Reading a minibinder interface on ribosomal protein bL21

The target is large ribosomal subunit protein bL21 from a Chloroflexota bacterium: MGYAVFATGGKQYRVSPGDVIEVDRLDAEASGSMTFADVLLVSDEDGVHVGQPTVDGASVEASVLEHVRGRKIRIFTYRASKRRRRRMGHRQELTRVRIDSISAQPA

The starting design is a 77-residue minibinder: GFERLVDQVLRMARRHAPEVDSLRALEQARRRYLFVADVIADDALEKTRGGARRARIRRLHRALLRQLRRAFEEKAQ

Here is the predicted structure of the unmutated complex.
């Protein structure tokens, strides 16, 4: 029933337990677990709690499923295409995670 | 309710914007608050019935977005 918003890699994600999402590539090992502590908002049975700027003691637990390459992204750095390696085949590197739980427990 | 959350988000953004000291940090903070603003509005609309009440939520949401953008743009002077 509840959900949370957390930030990682400069991006924000709204998630609920059971969701599978793709975030910017993480250094975690496949089949490992991750904890996202930069939680901006939690919704639970008491209502919506907005962080100040983060929600103290909140975290999102996730399982790393795999590292994948996303859709092709062309970064605008051109004029330099002949100075650097060709950008052919460059893809956004992502990590697919399953959201296991949202915790609001103090440390 | 929703009006209280709007006030909380705006208060935090106004406190945070003067404290950032780079354009990158300013842009990151702006994205954070705009995203949260969208989330609380979507949540309120999912829980609210009635065209007039939903229209009020949409008006408050638009005003919040405008005020958030202004808070971070005033820093760029």
């Amino acid at each position: 029933m509840g959900y949370a918003v957390f930030a990682t890699g400069g991006k924000q994600y709204r998630v609920s337990p059971g969701d599978v999402i793709e975030v910017d590539r993480l250094d975690a090992e496949a089949s490992g677990s991750m904890t996202f502590a930069d939680v901006l908002l939690v919704s639970d049975e008491d209502g919506v709690h907005v962080g100040q700027p983060t929600v103290d003691g909140a975290s999102v637990e996730a399982s790393v499923l795999e590292h994948v390459r996303g859709r092709k992204i062309r970064i605008f750095t051109y004029r330099a295409s002949k100075r650097r390696r060709r950008r052919m085949g460059h893809r956004q590197e992502l990590t697919r995670v399953r959201i296991d739980s949202i915790s609001a427990q103090p440390a | 309710g929703f009006e209280r959350l709007v006030d909380q988000v705006l208060r935090m953004a106004r406190r945070h914007a003067p404290e950032v000291d780079s354009l990158r940090a300013l842009e990151q903070a702006r994205r954070r608050y705009l995203f949260v603003a969208d989330v609380i509005a979507d949540d309120a609309l999912e829980k609210t019935r009635g065209g007039a009440r939903r229209a009020r939520i949409r008006r408050l949401h638009r005003a919040l977005l405008r005020q958030l953008r202004r808070a971070f743009e005033e820093k760029a002077q």

The site lies mostly on the target's strands, taking in Y3, V5, A7, Q12, Y13, R14, L40, L41, S43, V48 and V50, with G10, G51, Q52 and P53 in loops. The binder meets it with helices 1 and 2. All structures and binding effects here come from computation, and none has been measured. Each step mutates the template, the best design so far, and is judged against it.

What does D43F do in the binder's helix 2? Prediction: the mutation is computed to be unfavorable. Aspartate hydrogen-bonds to target Y3 and packs against it. Phenylalanine keeps the packing and reaches target V48, but cannot form the bond. The extra nonpolar contact brings no net benefit, and the template stays.

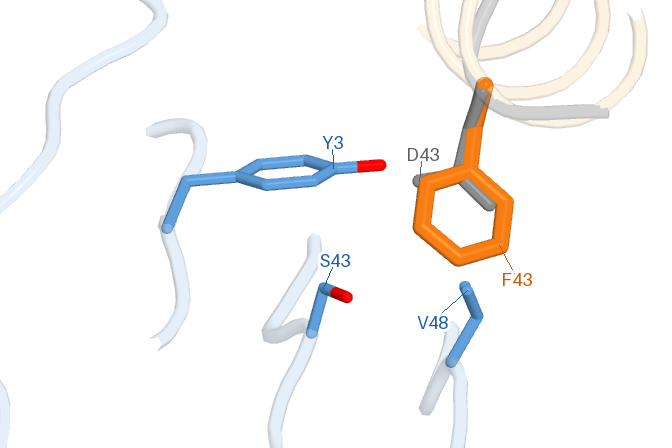
D43F beside target Y3, S43 and V48, with the old side chain in gray, the new one in orange and target residues in blue. Dashes in these pictures mark polar contacts in a single prediction; the text goes by what most predictions agree on, which may be fewer bonds.

How does V39Q fare, one turn earlier on that helix? Prediction: the design is less likely to bind, by the model. Valine nestles among target Y3, V5, R14 and L41, whereas glutamine offers only a hydrogen bond to R14. A flexible polar group seems a poor trade for compact packing, so valine remains.

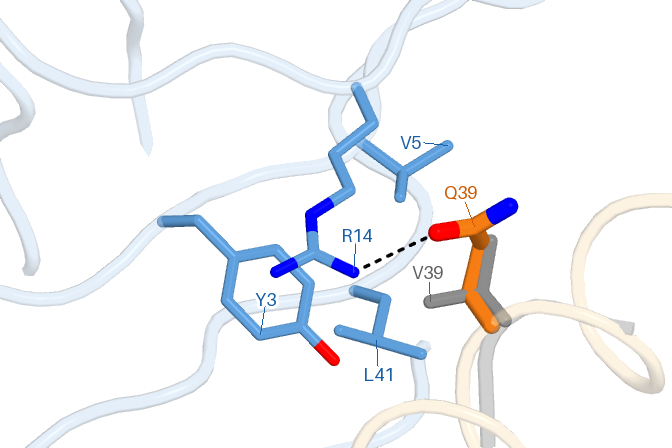
V39Q with target Y3, V5, R14 and L41.

What follows from F35S, also in helix 2? Prediction: the effect is strongly negative. The phenylalanine ring lies across target V5, Q12, Y13 and R14. Serine reaches only Q12, with which it forms a hydrogen bond, and binder D43 loses its bond to target Y3. The ring probably helps seat the whole helix, and it is retained.

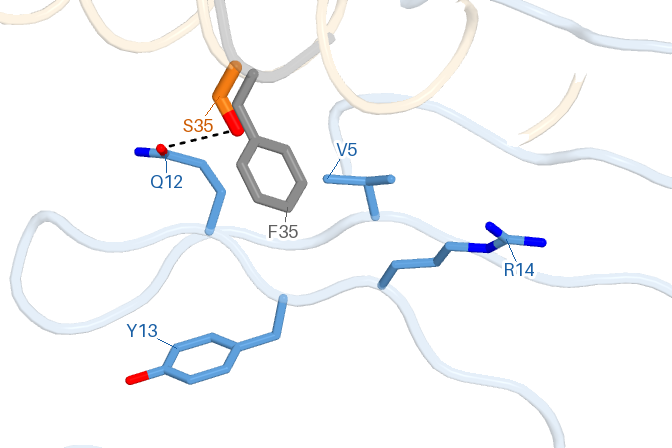
F35S with target V5, Q12, Y13 and R14.

Does E46D, farther along helix 2, make a difference? Prediction: the mutation is computed to be about neutral. Glutamate only grazes target R14, and the shorter aspartate has no lasting contact with the target. There appears to be little to lose here, and the template is unchanged.

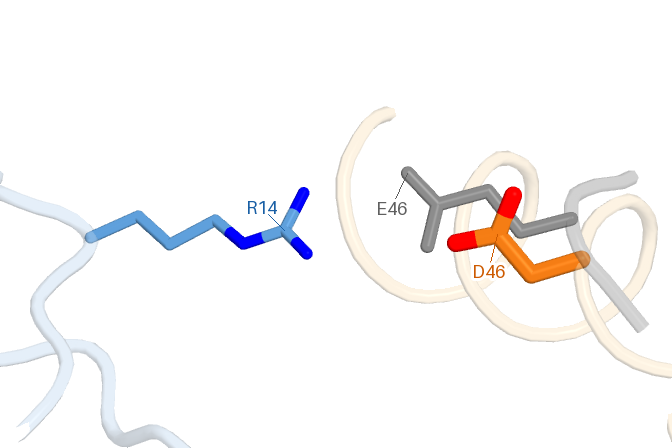
E46D with target R14.

What about D43W in helix 2? Prediction: the design is about as likely to bind as the template, which stays. Tryptophan gives up both the hydrogen bond and the packing with target Y3, resting instead on target G47 and V48. The bond is evidently replaceable. The larger ring may compensate better than phenylalanine does, though the contacts alone do not settle why.

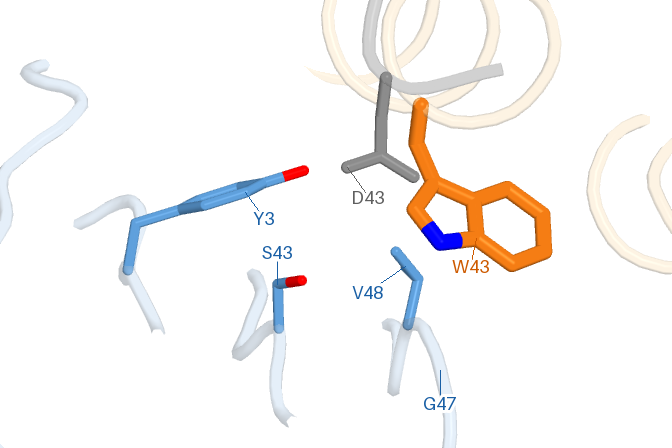
D43W with target Y3, S43, G47 and V48.

How does the binder respond to R32N in helix 2? Prediction: the mutation is computed to be favorable. Arginine forms a salt bridge with target D38 and packs on target L40. Asparagine drops the bridge, keeps L40 and hydrogen-bonds to target Q12, while binder Q28 comes into contact with target G10. A short amide may let this end of the helix settle better than a long, charged side chain does. R32N enters the template.

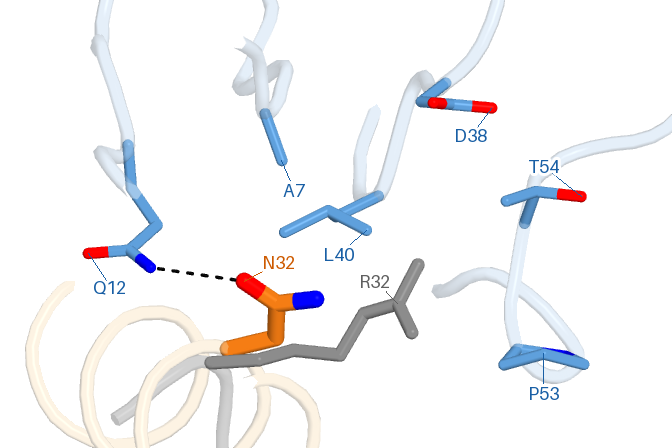
R32N with target A7, Q12, D38, L40, P53 and T54.

What does Q8H do in helix 1? Prediction: the effect is negligible. Glutamine merely brushes target V50 and Q52. Histidine packs on both and hydrogen-bonds to the V50 backbone, and binder V39 picks up target R14, a contact missing from the current template. The added contacts would suggest a gain, so they do not explain this result. Glutamine stays.

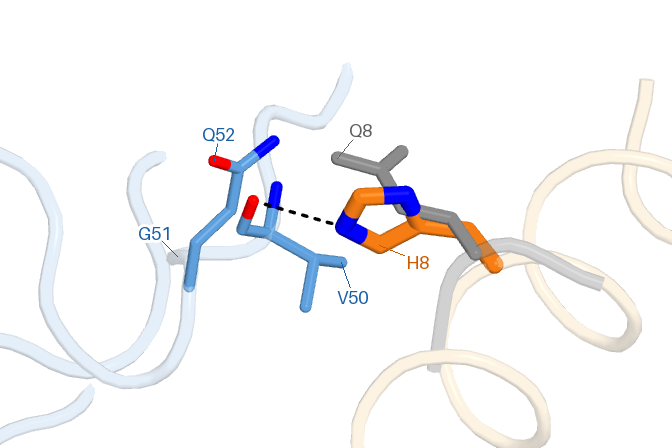
Q8H with target V50, G51 and Q52.

And R31Q, back in helix 2? Prediction: the design is neither clearly more nor less likely to bind, by the model. Both side chains only skim target G10 and Q12, so the positive charge seems to contribute little at this edge of the site. The mutation is not carried forward.

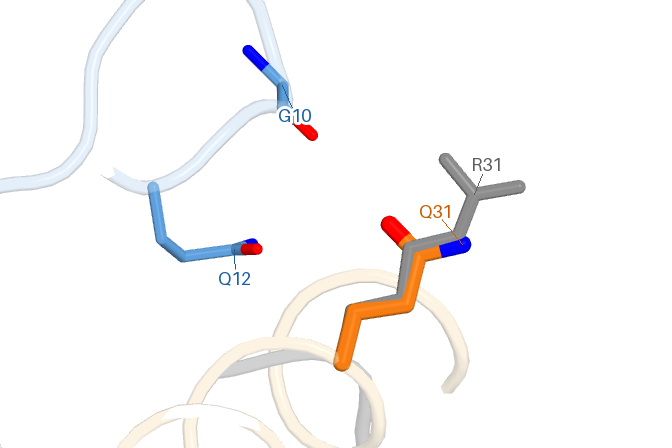
R31Q with target G10 and Q12.

What happens with V39L in helix 2? Prediction: the mutation is computed to be highly unfavorable and is set aside. Valine sits against target Y3 and V5, but with leucine the model finds no reliable placement for the binder. There are therefore no new contacts to interpret. Leucine branches farther from the backbone, and that shape may not fit the space.

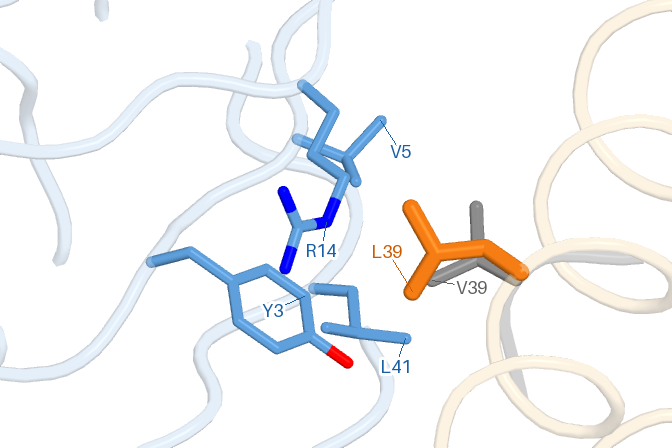
V39L with target Y3, V5, R14 and L41.

How does V39I compare? Prediction: the effect is roughly neutral, and the template keeps valine. Isoleucine preserves the packing on target Y3 and V5 and adds R14. Like valine, it is nonpolar and branches at the beta carbon, next to the backbone. Glutamine and leucine both lack that branch, which suggests that shape matters here as well as hydrophobicity.

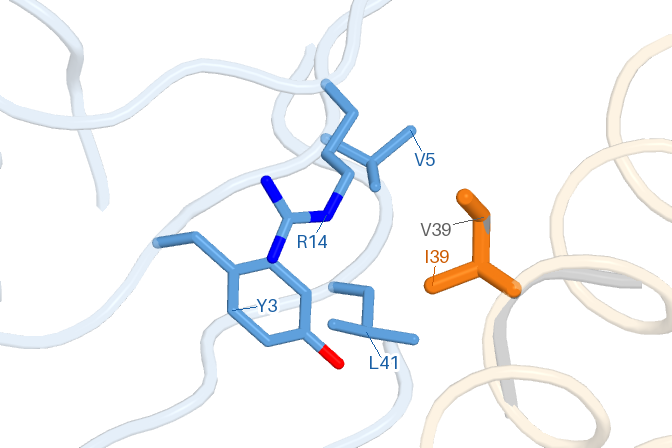
V39I with target Y3, V5, R14 and L41.

What comes of I40E, next door in helix 2? Prediction: the design is far less likely to bind, by the model. Isoleucine makes only faint contact with target L41, V48 and V50. Glutamate packs on L41 and hydrogen-bonds to target Y3, while binder D43 loses its own bond to Y3 and binder V39 gains target R14. Placing a charge beside this nonpolar patch, and close to another acid, is probably costly. Isoleucine remains.

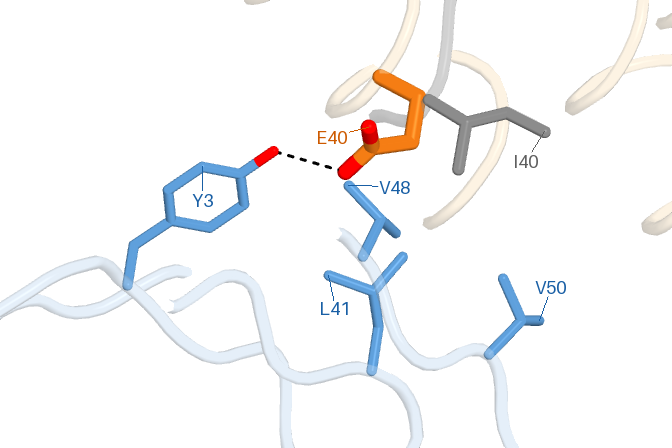
I40E with target Y3, L41, V48 and V50.

Does M12W in helix 1 change the picture? Prediction: the mutation is computed to make little difference. Methionine packs on target Q52, and tryptophan does the same without finding another partner. Extra bulk alone seems to buy nothing, so the template stands.

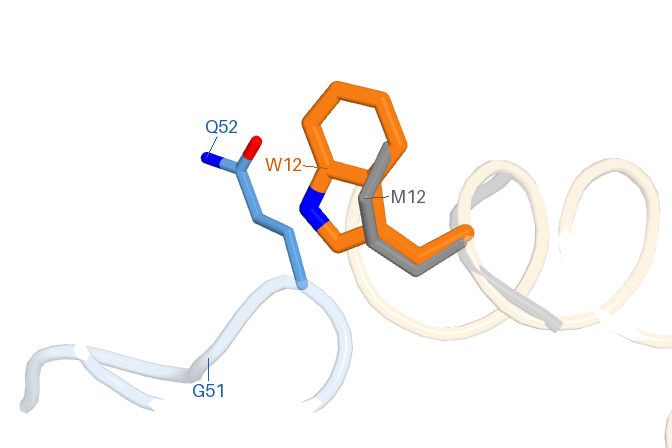
M12W with target G51 and Q52.

What is the result of F35L in helix 2? Prediction: the effect is sharply negative. Phenylalanine covers target V5, Q12 and Y13 in this template, while the leucine variant has no dependable modelled position on the target. Taken with F35S, this suggests that the position needs a broad, flat ring, and that a smaller nonpolar group is not enough. Phenylalanine is kept.

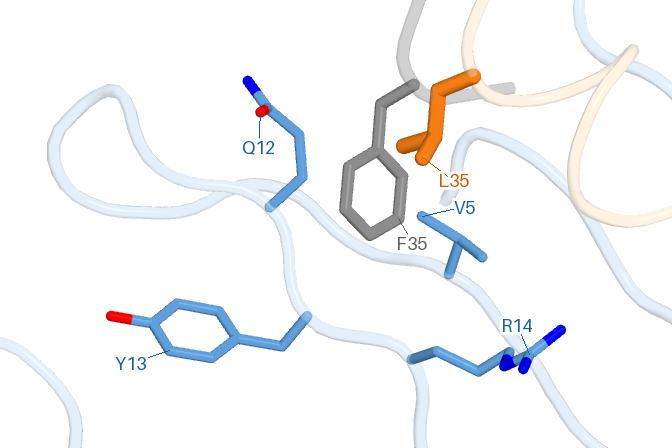
F35L with target V5, Q12, Y13 and R14.

How does V36M fare at the neighboring position? Prediction: the design is about as likely to bind as before. Valine packs on target L40. Methionine keeps that contact and extends to target L41, and binder V39 adds target R14. The surface seems to accept a longer nonpolar side chain without rewarding it, and valine stays.

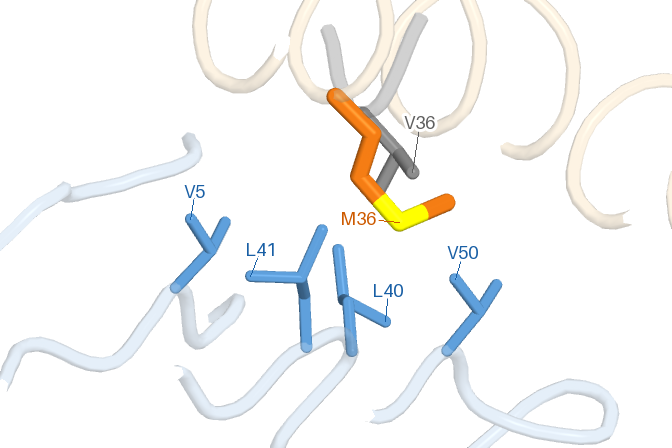
V36M with target V5, L40, L41 and V50.

And V36A at the same position? Prediction: the mutation is computed to be very unfavorable. Alanine cannot hold the contact with target L40 or make any other, although binder V39 again gains target R14. Since valine and methionine both serve, the likely requirement is enough nonpolar bulk to reach L40. The template is left as it is.

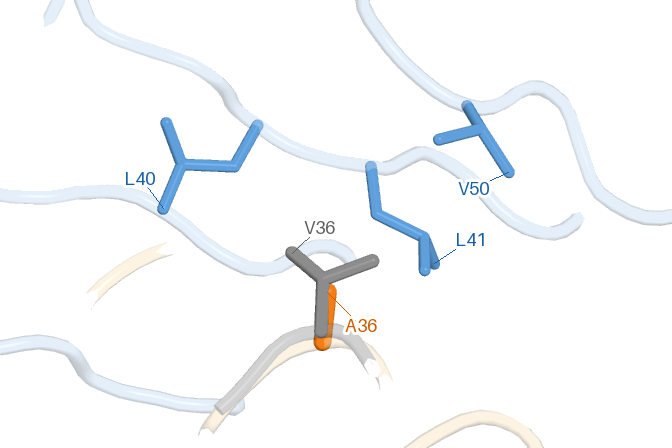
V36A with target L40, L41 and V50.

What does M12Y do in helix 1? Prediction: the design is more likely to bind, by the model. Where methionine meets only target Q52, tyrosine lies along target V50, G51 and Q52, and binder V39 also packs on target R14. Glycine has no side chain, so a flat ring can approach the backbone closely there. Tryptophan does not achieve this spread, which points to fit rather than size. M12Y joins R32N in the template.

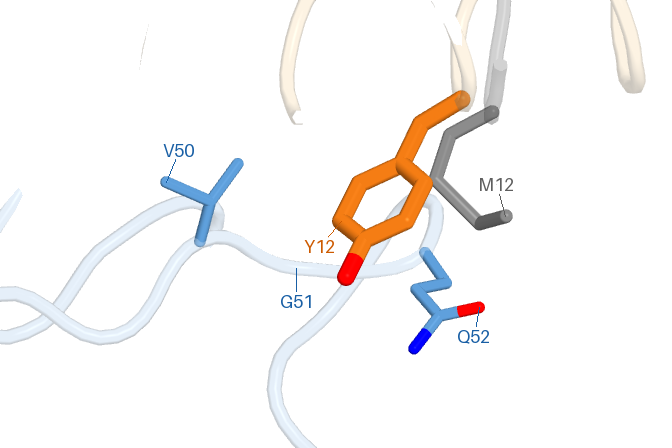
M12Y with target V50, G51 and Q52.

How does F35L fare on the template that now carries Y12? Prediction: the effect is strongly negative. Leucine holds only target Q12, giving up the ring's contacts with target V5 and Y13. Binder V39 gains target L41, but binder V36 loses target L40. The improved helix 1 apparently cannot make up for the missing ring, and phenylalanine remains.

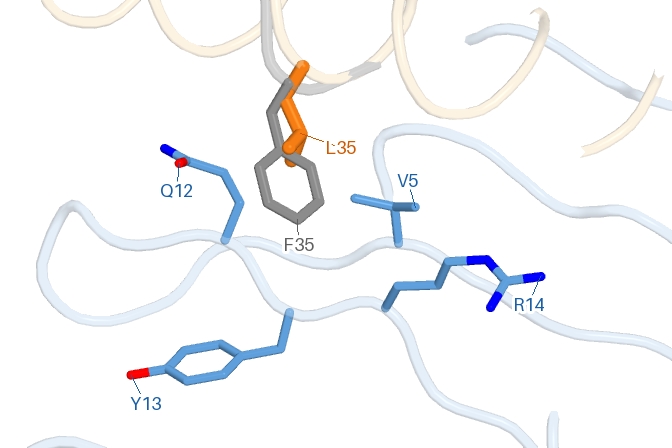
F35L in the Y12 template, with target V5, Q12, Y13 and R14.

The best design overall is M12Y/R32N. It is computed to be far more likely to bind than the starting design, and its interface is modelled with confidence.

Its sequence is: GFERLVDQVLRYARRHAPEVDSLRALEQARRNYLFVADVIADDALEKTRGGARRARIRRLHRALLRQLRRAFEEKAQ

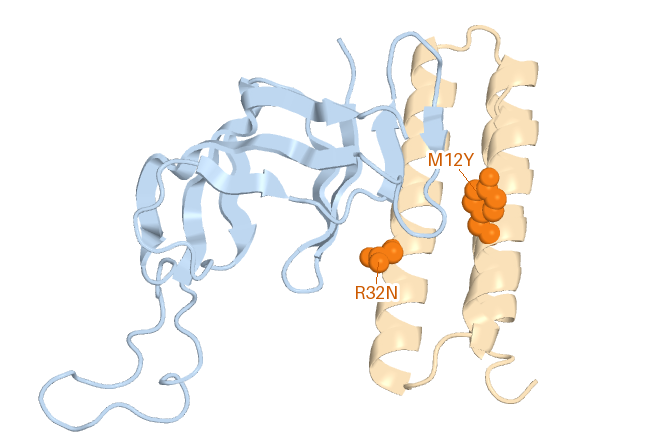
The whole final complex, with the target in pale blue, the binder in pale orange and the side chains changed by M12Y/R32N as orange spheres.

For this target, the predictions favor a closely fitted nonpolar core on binder helix 2. That means a phenylalanine ring at 35 over target V5, Q12 and Y13, valine or methionine at 36 against target L40, and valine or isoleucine at 39 against target Y3 and V5. Polar contacts flank this core: binder N32 bonds to target Q12, binder Q28 to the backbone of target G10, and binder D43 to target Y3, although tryptophan is tolerated at 43. On helix 1, the predictions favor tyrosine at 12 along target V50, G51 and Q52. Binder L5, V9 and H16 rest on target V48, V50 and P53, respectively, but are untested by mutation.

The changes to avoid in the binder, by the model, are shrinking 35 or 36, placing leucine or glutamine at 39, glutamate at 40 or phenylalanine at 43. The substitutions tried at 8, 31 and 46 matter little. A new hydrogen bond is no guarantee of a predicted gain, especially when it comes at the cost of nonpolar packing in the core.